The target is the DUF4367 domain-containing protein from Escherichia coli: MQPAPGSFARNLIYSTKPRCILPAPDGGVEKLSKPNLHGVIKKVDLNTNEAEIKIKEGGAVSFIFNEETLYFTVFGGDFIMDDLKIVKNTEAWVWYKNCDSKNKKVAVELLQIYELHQ

The starting binder is a nanobody: EVQLVESGGGVVQPGGSLRLSCAASGFTVSSLGMYWYRQAAGIERELIASILRNGRINYVDSVKGRFTISRDNSENTMYLQMNSLRAEDTGLYYCAAYEFLGFDLYRYWGQGTLVTVSS

Modelled complex:
Amino acid sequence: MQPAPGSFARNLIYSTKPRCILPAPDGGVEKLSKPNLHGVIKKVDLNTNEAEIKIKEGGAVSFIFNEETLYFTVFGGDFIMDDLKIVKNTEAWVWYKNCDSKNKKVAVELLQIYELHQ
Amino acid sequence: EVQLVESGGGVVQPGGSLRLSCAASGFTVSSLGMYWYRQAAGIERELIASILRNGRINYVDSVKGRFTISRDNSENTMYLQMNSLRAEDTGLYYCAAYEFLGFDLYRYWGQGTLVTVSS
């Protein structure tokens, strides 16, 4: 069951979570045109790195952001995770890191927000 | 039209250093946020370092203090200086850039360069 130590092949770590947005295999370009979530961010908790987005059909979905998440505004500005401290009630688009969305909290690959206020 | 080409990968012993390059064409390296990803065998590609359009830099915890991202406008190239390399740093290293064209977001990738850290 356990791989033997000290070998690259025997030390391989396998992810069981398939990615929802797959990179191009050997270079190229891809269009990220269809987010997994679209709505209004209602809560951001920088202590737990969790956020809640209210979607159009009245539901709320929680997601996890972190240092691997990419952050953009609609106007093409990029920002960093700490800048989320000033986000409130703003329109957002979320792309999941992996396709296993049955769980309540899903890790995010990319977060786009309308703008940073203040 | 937009192209990214990684180079500088190789075999190095633990504790060694390597400098990767990402040569860009079709855009100026300072006009987009640019990113380094790595992919170990059997796992998904992961972000490790970024340099934003305004020059702000971010690293994931596993590489902080060991890796340094930079760019050189005269060579239109982004770099990743990797020091104190560990076996866990072995993998394919890719550069990426993101661009908005209207409301559409595009992600560009290079072909990758292999880094092997082995004793």

Every structure here is predicted, and every effect comes from scoring the modelled interface rather than from measurement.

We begin with R56->K/F103->Y/R107->S, and computed binding goes down. In the binder's CDR3, serine 107 keeps the backbone hydrogen bond to target E30 but loses arginine's salt bridges to E30 and E109. Lysine 56 still pairs with target D83 but leaves I80, and tyrosine 103 gives up target V74. Any of these losses could matter.

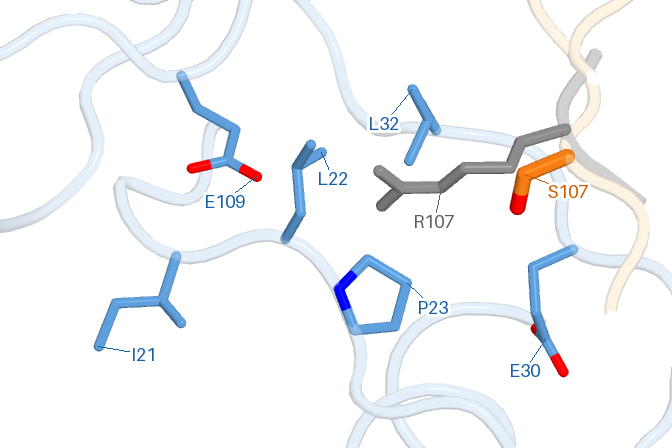
R107->S is shown near target E30 and E109, with the old side chain gray, the new one orange and target residues blue. Throughout, dashed lines are the polar contacts of just the one model drawn; the discussion ignores those that don't recur across predictions.

The candidate G33->S/L52->Y/D104->I/R107->K underperforms the starting design in silico. It has no reliable pose, so we can read only the old contacts. Binder D104 forms a salt bridge with target K31, which isoleucine cannot do, and lysine may not span target E30 and E109 as arginine does.

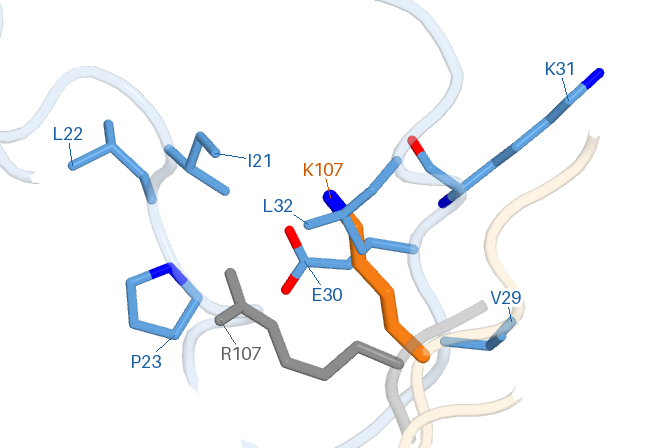
R107->K is laid onto the earlier pose, near target E30, K31 and L32.

With G33->H/L52->Y/R56->E/R107->V, computed binding drops sharply, and the binder's placement is uncertain. Both original arginines face acidic target residues. Glutamate 56 would put a negative charge beside target D83, and valine 107 offers no charge to target E30 and E109, so poorer charge matching is a plausible cause.

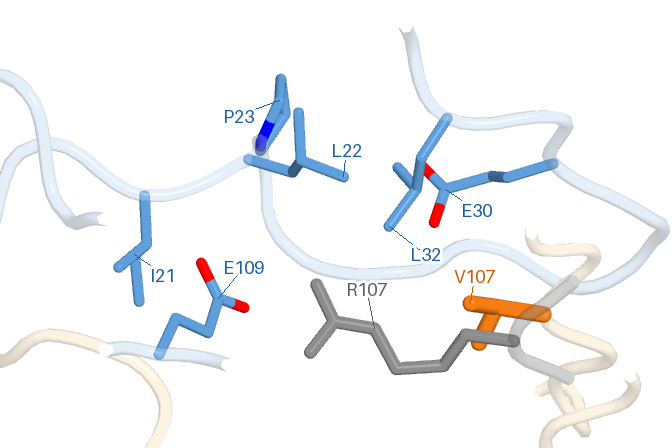
R107->V appears with target E30, L32 and E109.

Next, R53->K/Y98->I/L105->F/Y108->V is computed to be favorable and becomes the incumbent. The pose shifts. Lysine 53 preserves the hydrogen bonds to target G76 and D78, while isoleucine 98 stays against target L70 and F72 but releases L110. Phenylalanine 105 lies against target L32 and L110, and position 108 moves from target V29 to F8. Binder F100 also gains target W95. The hydrophobic surfaces may fit better, though no single edit can take the credit.

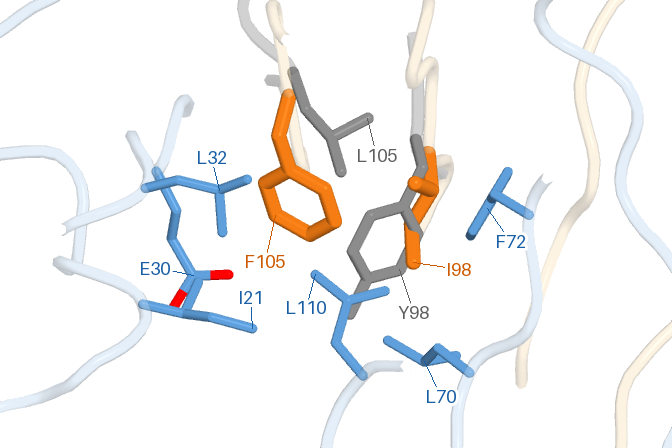
L105->F/Y98->I is shown near target L32, L70, F72 and L110, with the old binder laid onto the new pose.

Against this incumbent, K53->I/I98->Y/Y106->L is inferior by the score. Isoleucine 53 cannot make lysine's hydrogen bond to the backbone of target G76. Leucine 106 retains target V29 but loses F8 and A9, which the larger ring reaches. Tyrosine 98 touches the same target residues as isoleucine, so the contacts say little about its part.

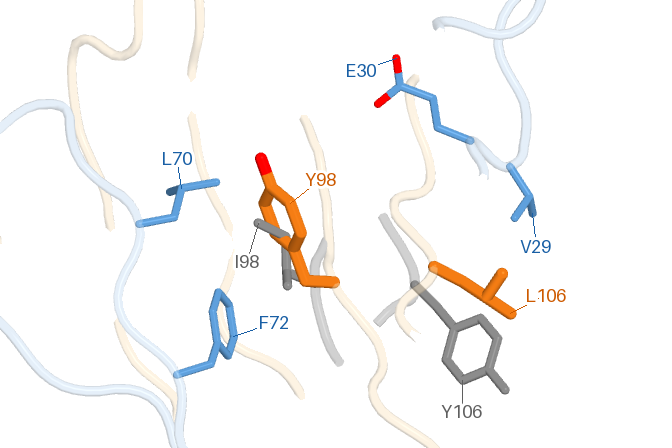
Y106->L/I98->Y is shown near target V29, L70 and F72, with the old binder laid onto the new pose.

Y35->R/L52->F/F100->D is expected to reduce affinity greatly, and no dependable complex emerges. In the incumbent, binder F100 sits among target L32, F72, W95, L110 and Q112, and binder Y35 rests on target L70. Placing charges against these largely nonpolar surfaces probably costs too much, since a charged group must shed water to be buried.

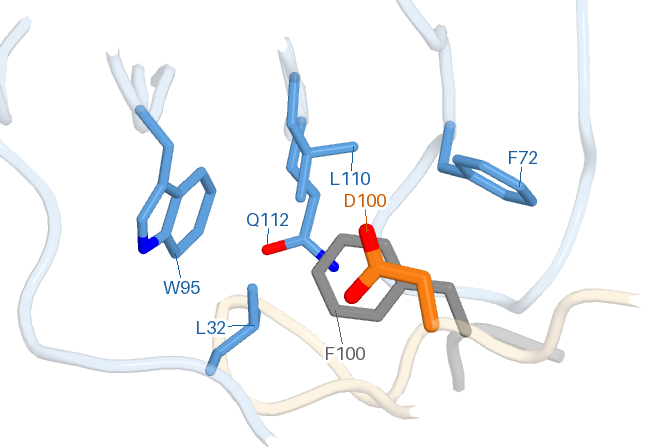
F100->D is laid onto the earlier pose, among target F72, W95 and L110.

For F100->W/F105->L/Y106->S/R107->Y, computed binding falls steeply, leaving the pose unresolved. The edits shrink the side chain facing target L32 and L110, remove the ring covering target F8, A9 and V29, and take away the charge paired with target E30 and E109. Their effects cannot be separated here.

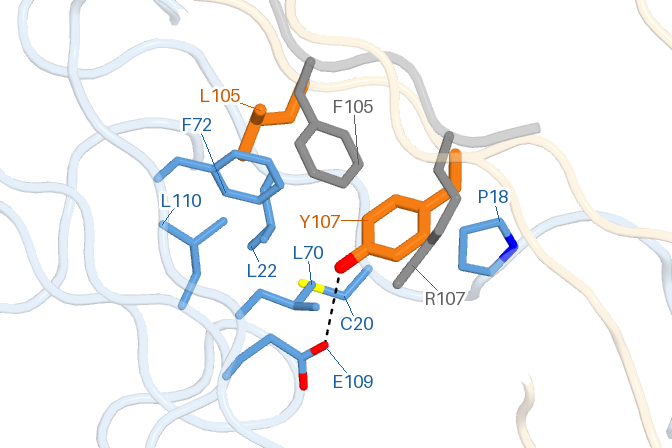
R107->Y/F105->L appears with target L70, F72, E109 and L110.

F100->W alone outperforms the incumbent in silico and is carried forward. Tryptophan keeps target F72 but trades L32, W95, L110 and Q112 for G76 and G77, and binder F105 now covers the patch that F100 occupied. Elsewhere, binder V2, F27 and Y94 gain contacts with target N11, F8 and D26, respectively, so the benefit may come from a wider resettling. An edit from a losing combination can thus help on its own.

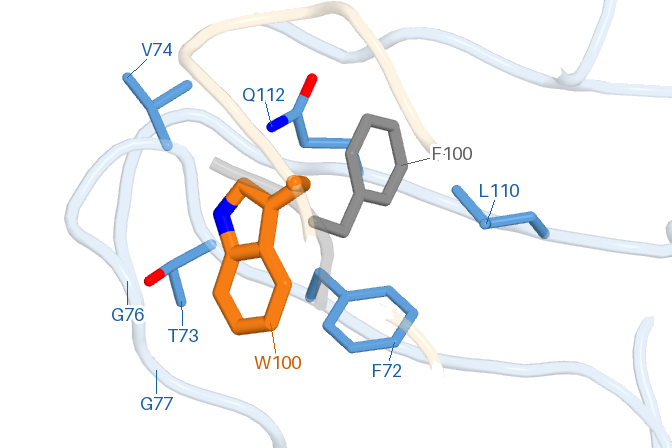
F100->W is shown beside target F72, G76 and G77.

The candidate K53->R/L101->R/F105->L is computed to be strongly unfavorable. Position 53 keeps its contacts, and position 101 has no stable partner before or after. Leucine 105, however, holds only target L32 and L110, losing F72, W95 and Q112, which makes it the likeliest cause. Binder V2 and F27 also let go of target F8.

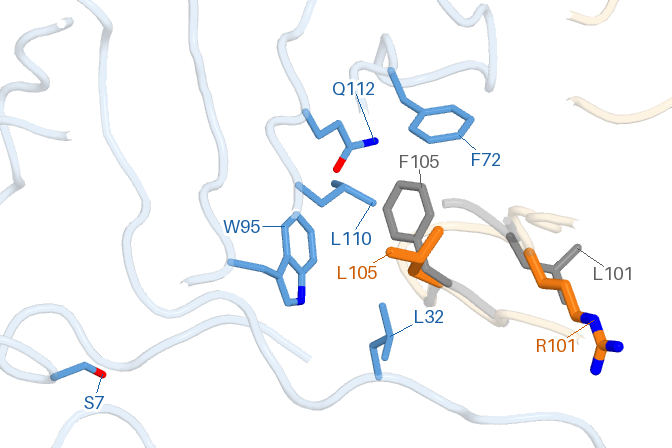
F105->L/L101->R appears with target S7, L32, F72 and W95.

With E99->R, computed binding goes down. This CDR3 glutamate lies against target S7 and F8, hydrogen bonding to the serine and to the backbone of F8, whereas arginine finds no lasting contact. New framework interactions, including a salt bridge from binder E44 to target K97, apparently do not compensate.

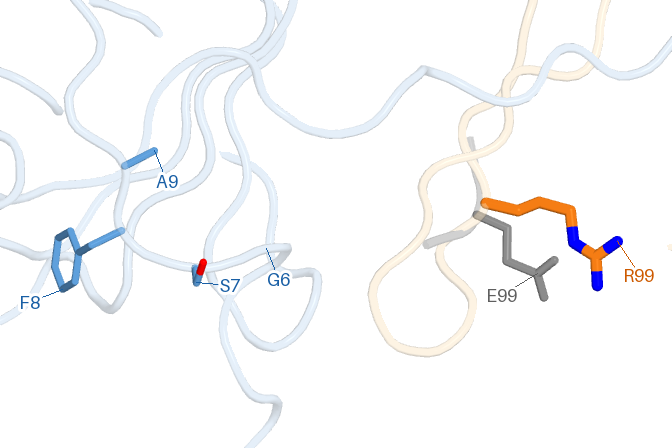
E99->R is shown near target S7, F8 and A9.

L52->I/W100->F/F103->G is superior by the score and becomes the incumbent. In CDR2, isoleucine 52 keeps target D78, F79 and I80, and binder G33 gains a backbone hydrogen bond to that same D78. Phenylalanine 100 now meets target V74, G76 and Q112, while glycine 103 abandons target V74, W93 and Q112. Perhaps one ring takes over part of the other's job, but the contacts do not clearly explain the gain.

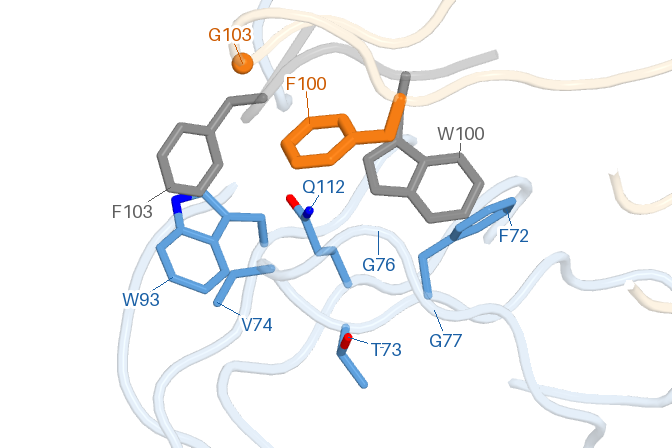
W100->F/F103->G appears with target V74, G76, W93 and Q112.

I52->Y/I98->Y/D104->I underperforms by a wide margin in silico. Isoleucine 104 still touches target K31, but the salt bridge is gone. Both tyrosines keep their predecessors' partners, and tyrosine 98 even adds target L110. Yet binder G33 loses its hydrogen bond to target D78, so the extra bulk may be displacing neighbors.

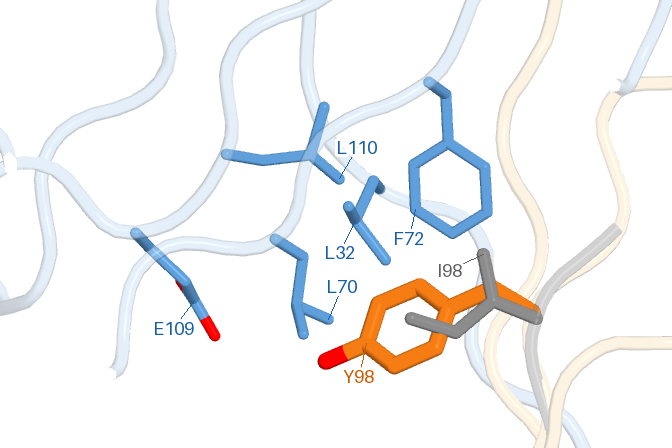
I98->Y is shown near target L70, F72 and L110, with the old binder laid onto the new pose.

Taken alone, F105->L is expected to reduce affinity substantially. The backbone hydrogen bond with target L32 survives, as does packing against L32 and L110, but target F72, W95 and Q112 slip out of this residue's reach. Here the effect belongs to one edit. Hydrophobicity alone seems insufficient, and the broad phenyl ring probably fills this partly aromatic patch better than leucine can.

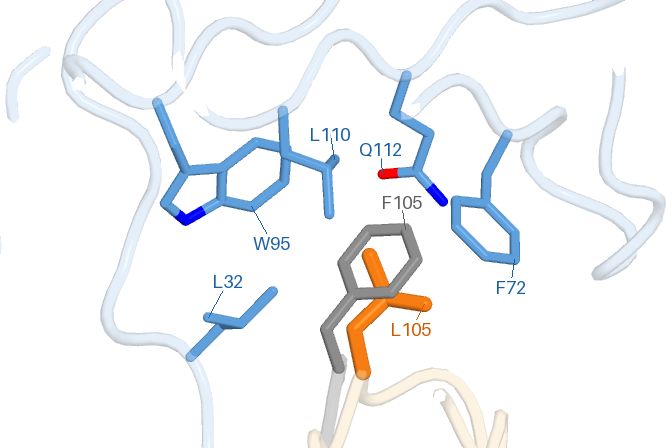
F105->L is shown among target L32, F72, W95, L110 and Q112.

The candidate I98->Y/D104->V/Y106->L is far inferior by the score. The binder shifts, and all three positions largely disengage: 98 from target L70 and F72, 104 from target K31, and 106 from target F8, A9, V29 and K31. Leucine 106 merely grazes target E30. Lost charge pairing and altered shape may together unseat CDR3.

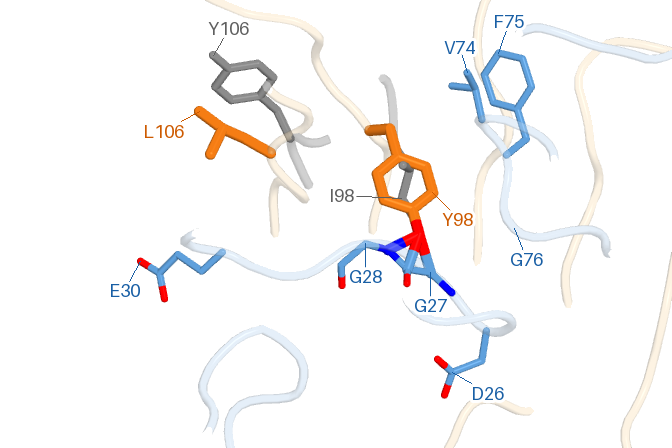
I98->Y/Y106->L is shown near target G28, E30 and V74, with the old binder laid onto the new pose.

Computed binding goes far down with Y35->I/D104->L/F105->Y/Y106->T, and there is no trustworthy pose to inspect. Tyrosine 105 would bring a hydroxyl into the mostly nonpolar patch around target F72. The other edits remove the charge facing target K31 and the rings against target L70 and F8, so several causes are possible.

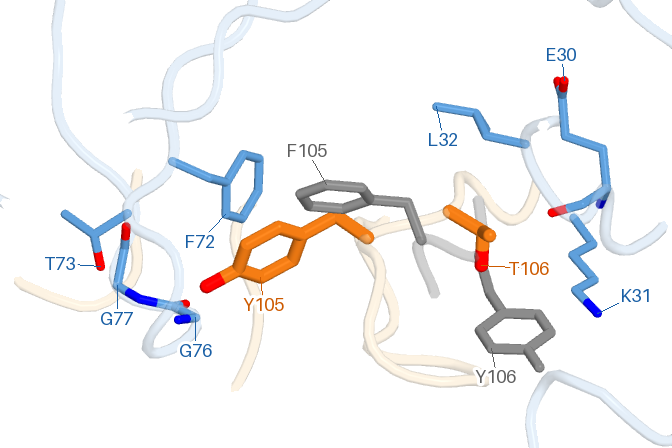
F105->Y/Y106->T is laid onto the earlier pose, near target K31, L32 and F72.

The single edit Y35->E is computed to be highly unfavorable, and the binder can no longer be placed with confidence. In the incumbent, this CDR1 tyrosine leans on target L70. Glutamate would replace an aromatic face with a charge beside a leucine, on a target surface already rich in acids, which likely explains the loss.

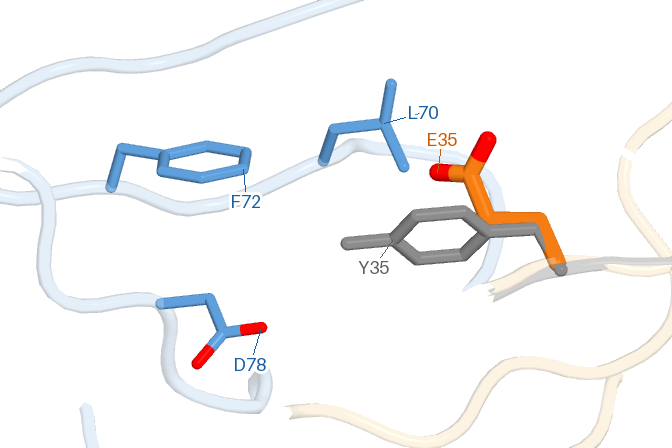
Y35->E is laid onto the earlier pose, near target L70, F72 and D78.

I52->Q/Y59->A/I98->T/R107->D underperforms severely in silico and yields no convincing arrangement. Aspartate 107 would face target E30 and E109, presumably turning attraction into repulsion. Glutamine 52 and threonine 98 add polarity where the isoleucines meet hydrophobic target residues, while binder Y59 only brushes target E67 to begin with.

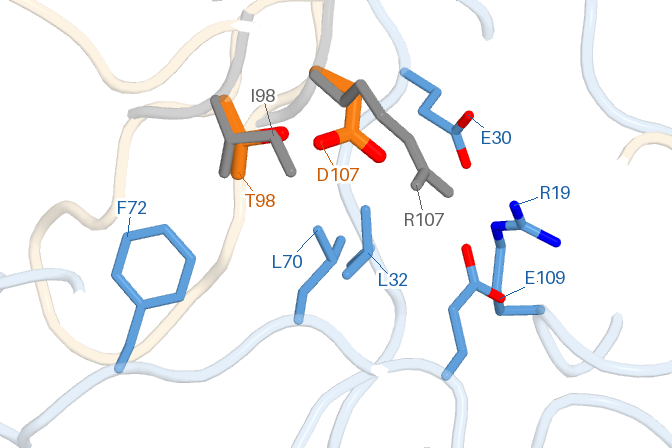
R107->D/I98->T is laid onto the earlier pose, near target E30, L70, F72 and E109.

The best design overall carries L52->I/R53->K/Y98->I/F103->G/L105->F/Y108->V, with position 100 back at phenylalanine. Its interface is confidently modelled, and its predicted binding is far better than the starting design's: EVQLVESGGGVVQPGGSLRLSCAASGFTVSSLGMYWYRQAAGIERELIASIIKNGRINYVDSVKGRFTISRDNSENTMYLQMNSLRAEDTGLYYCAAIEFLGGDFYRVWGQGTLVTVSS

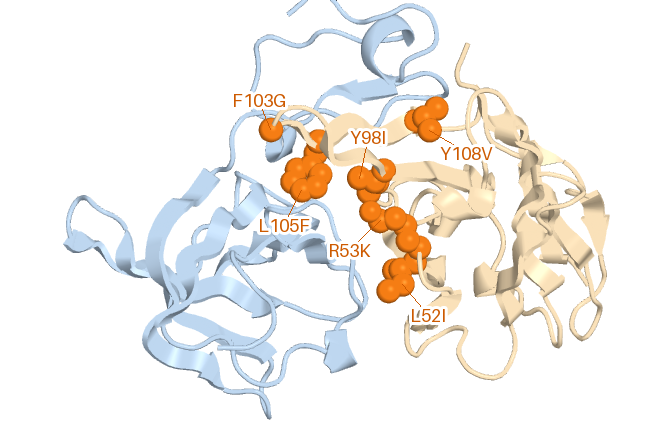
The whole final complex shows the target in pale blue, the binder in pale orange and the side chains that differ from the start as orange spheres.

So what does this target want? Most clearly, the predictions favor phenylalanine at binder position 105, against target L32, F72, W95, L110 and Q112. Around it they favor tyrosine 35 on target L70 and an aromatic ring at 100, tryptophan or phenylalanine depending on context. They also prefer glutamate to arginine at 99, beside target S7 and F8.

On weaker evidence, from combined edits, they favor compact hydrophobic side chains at binder 52 and 98, and tyrosine at 106 across target F8 and V29. They likewise favor matched charges: binder R107 with target E30 and E109, binder D104 with target K31, and binder R56 with target D83. Binder position 103 can do without a side chain. The predictions argue against shrinking the binder's rings at 105 and 106, putting charges at 35 or 100, and removing or reversing the charges in those salt bridges.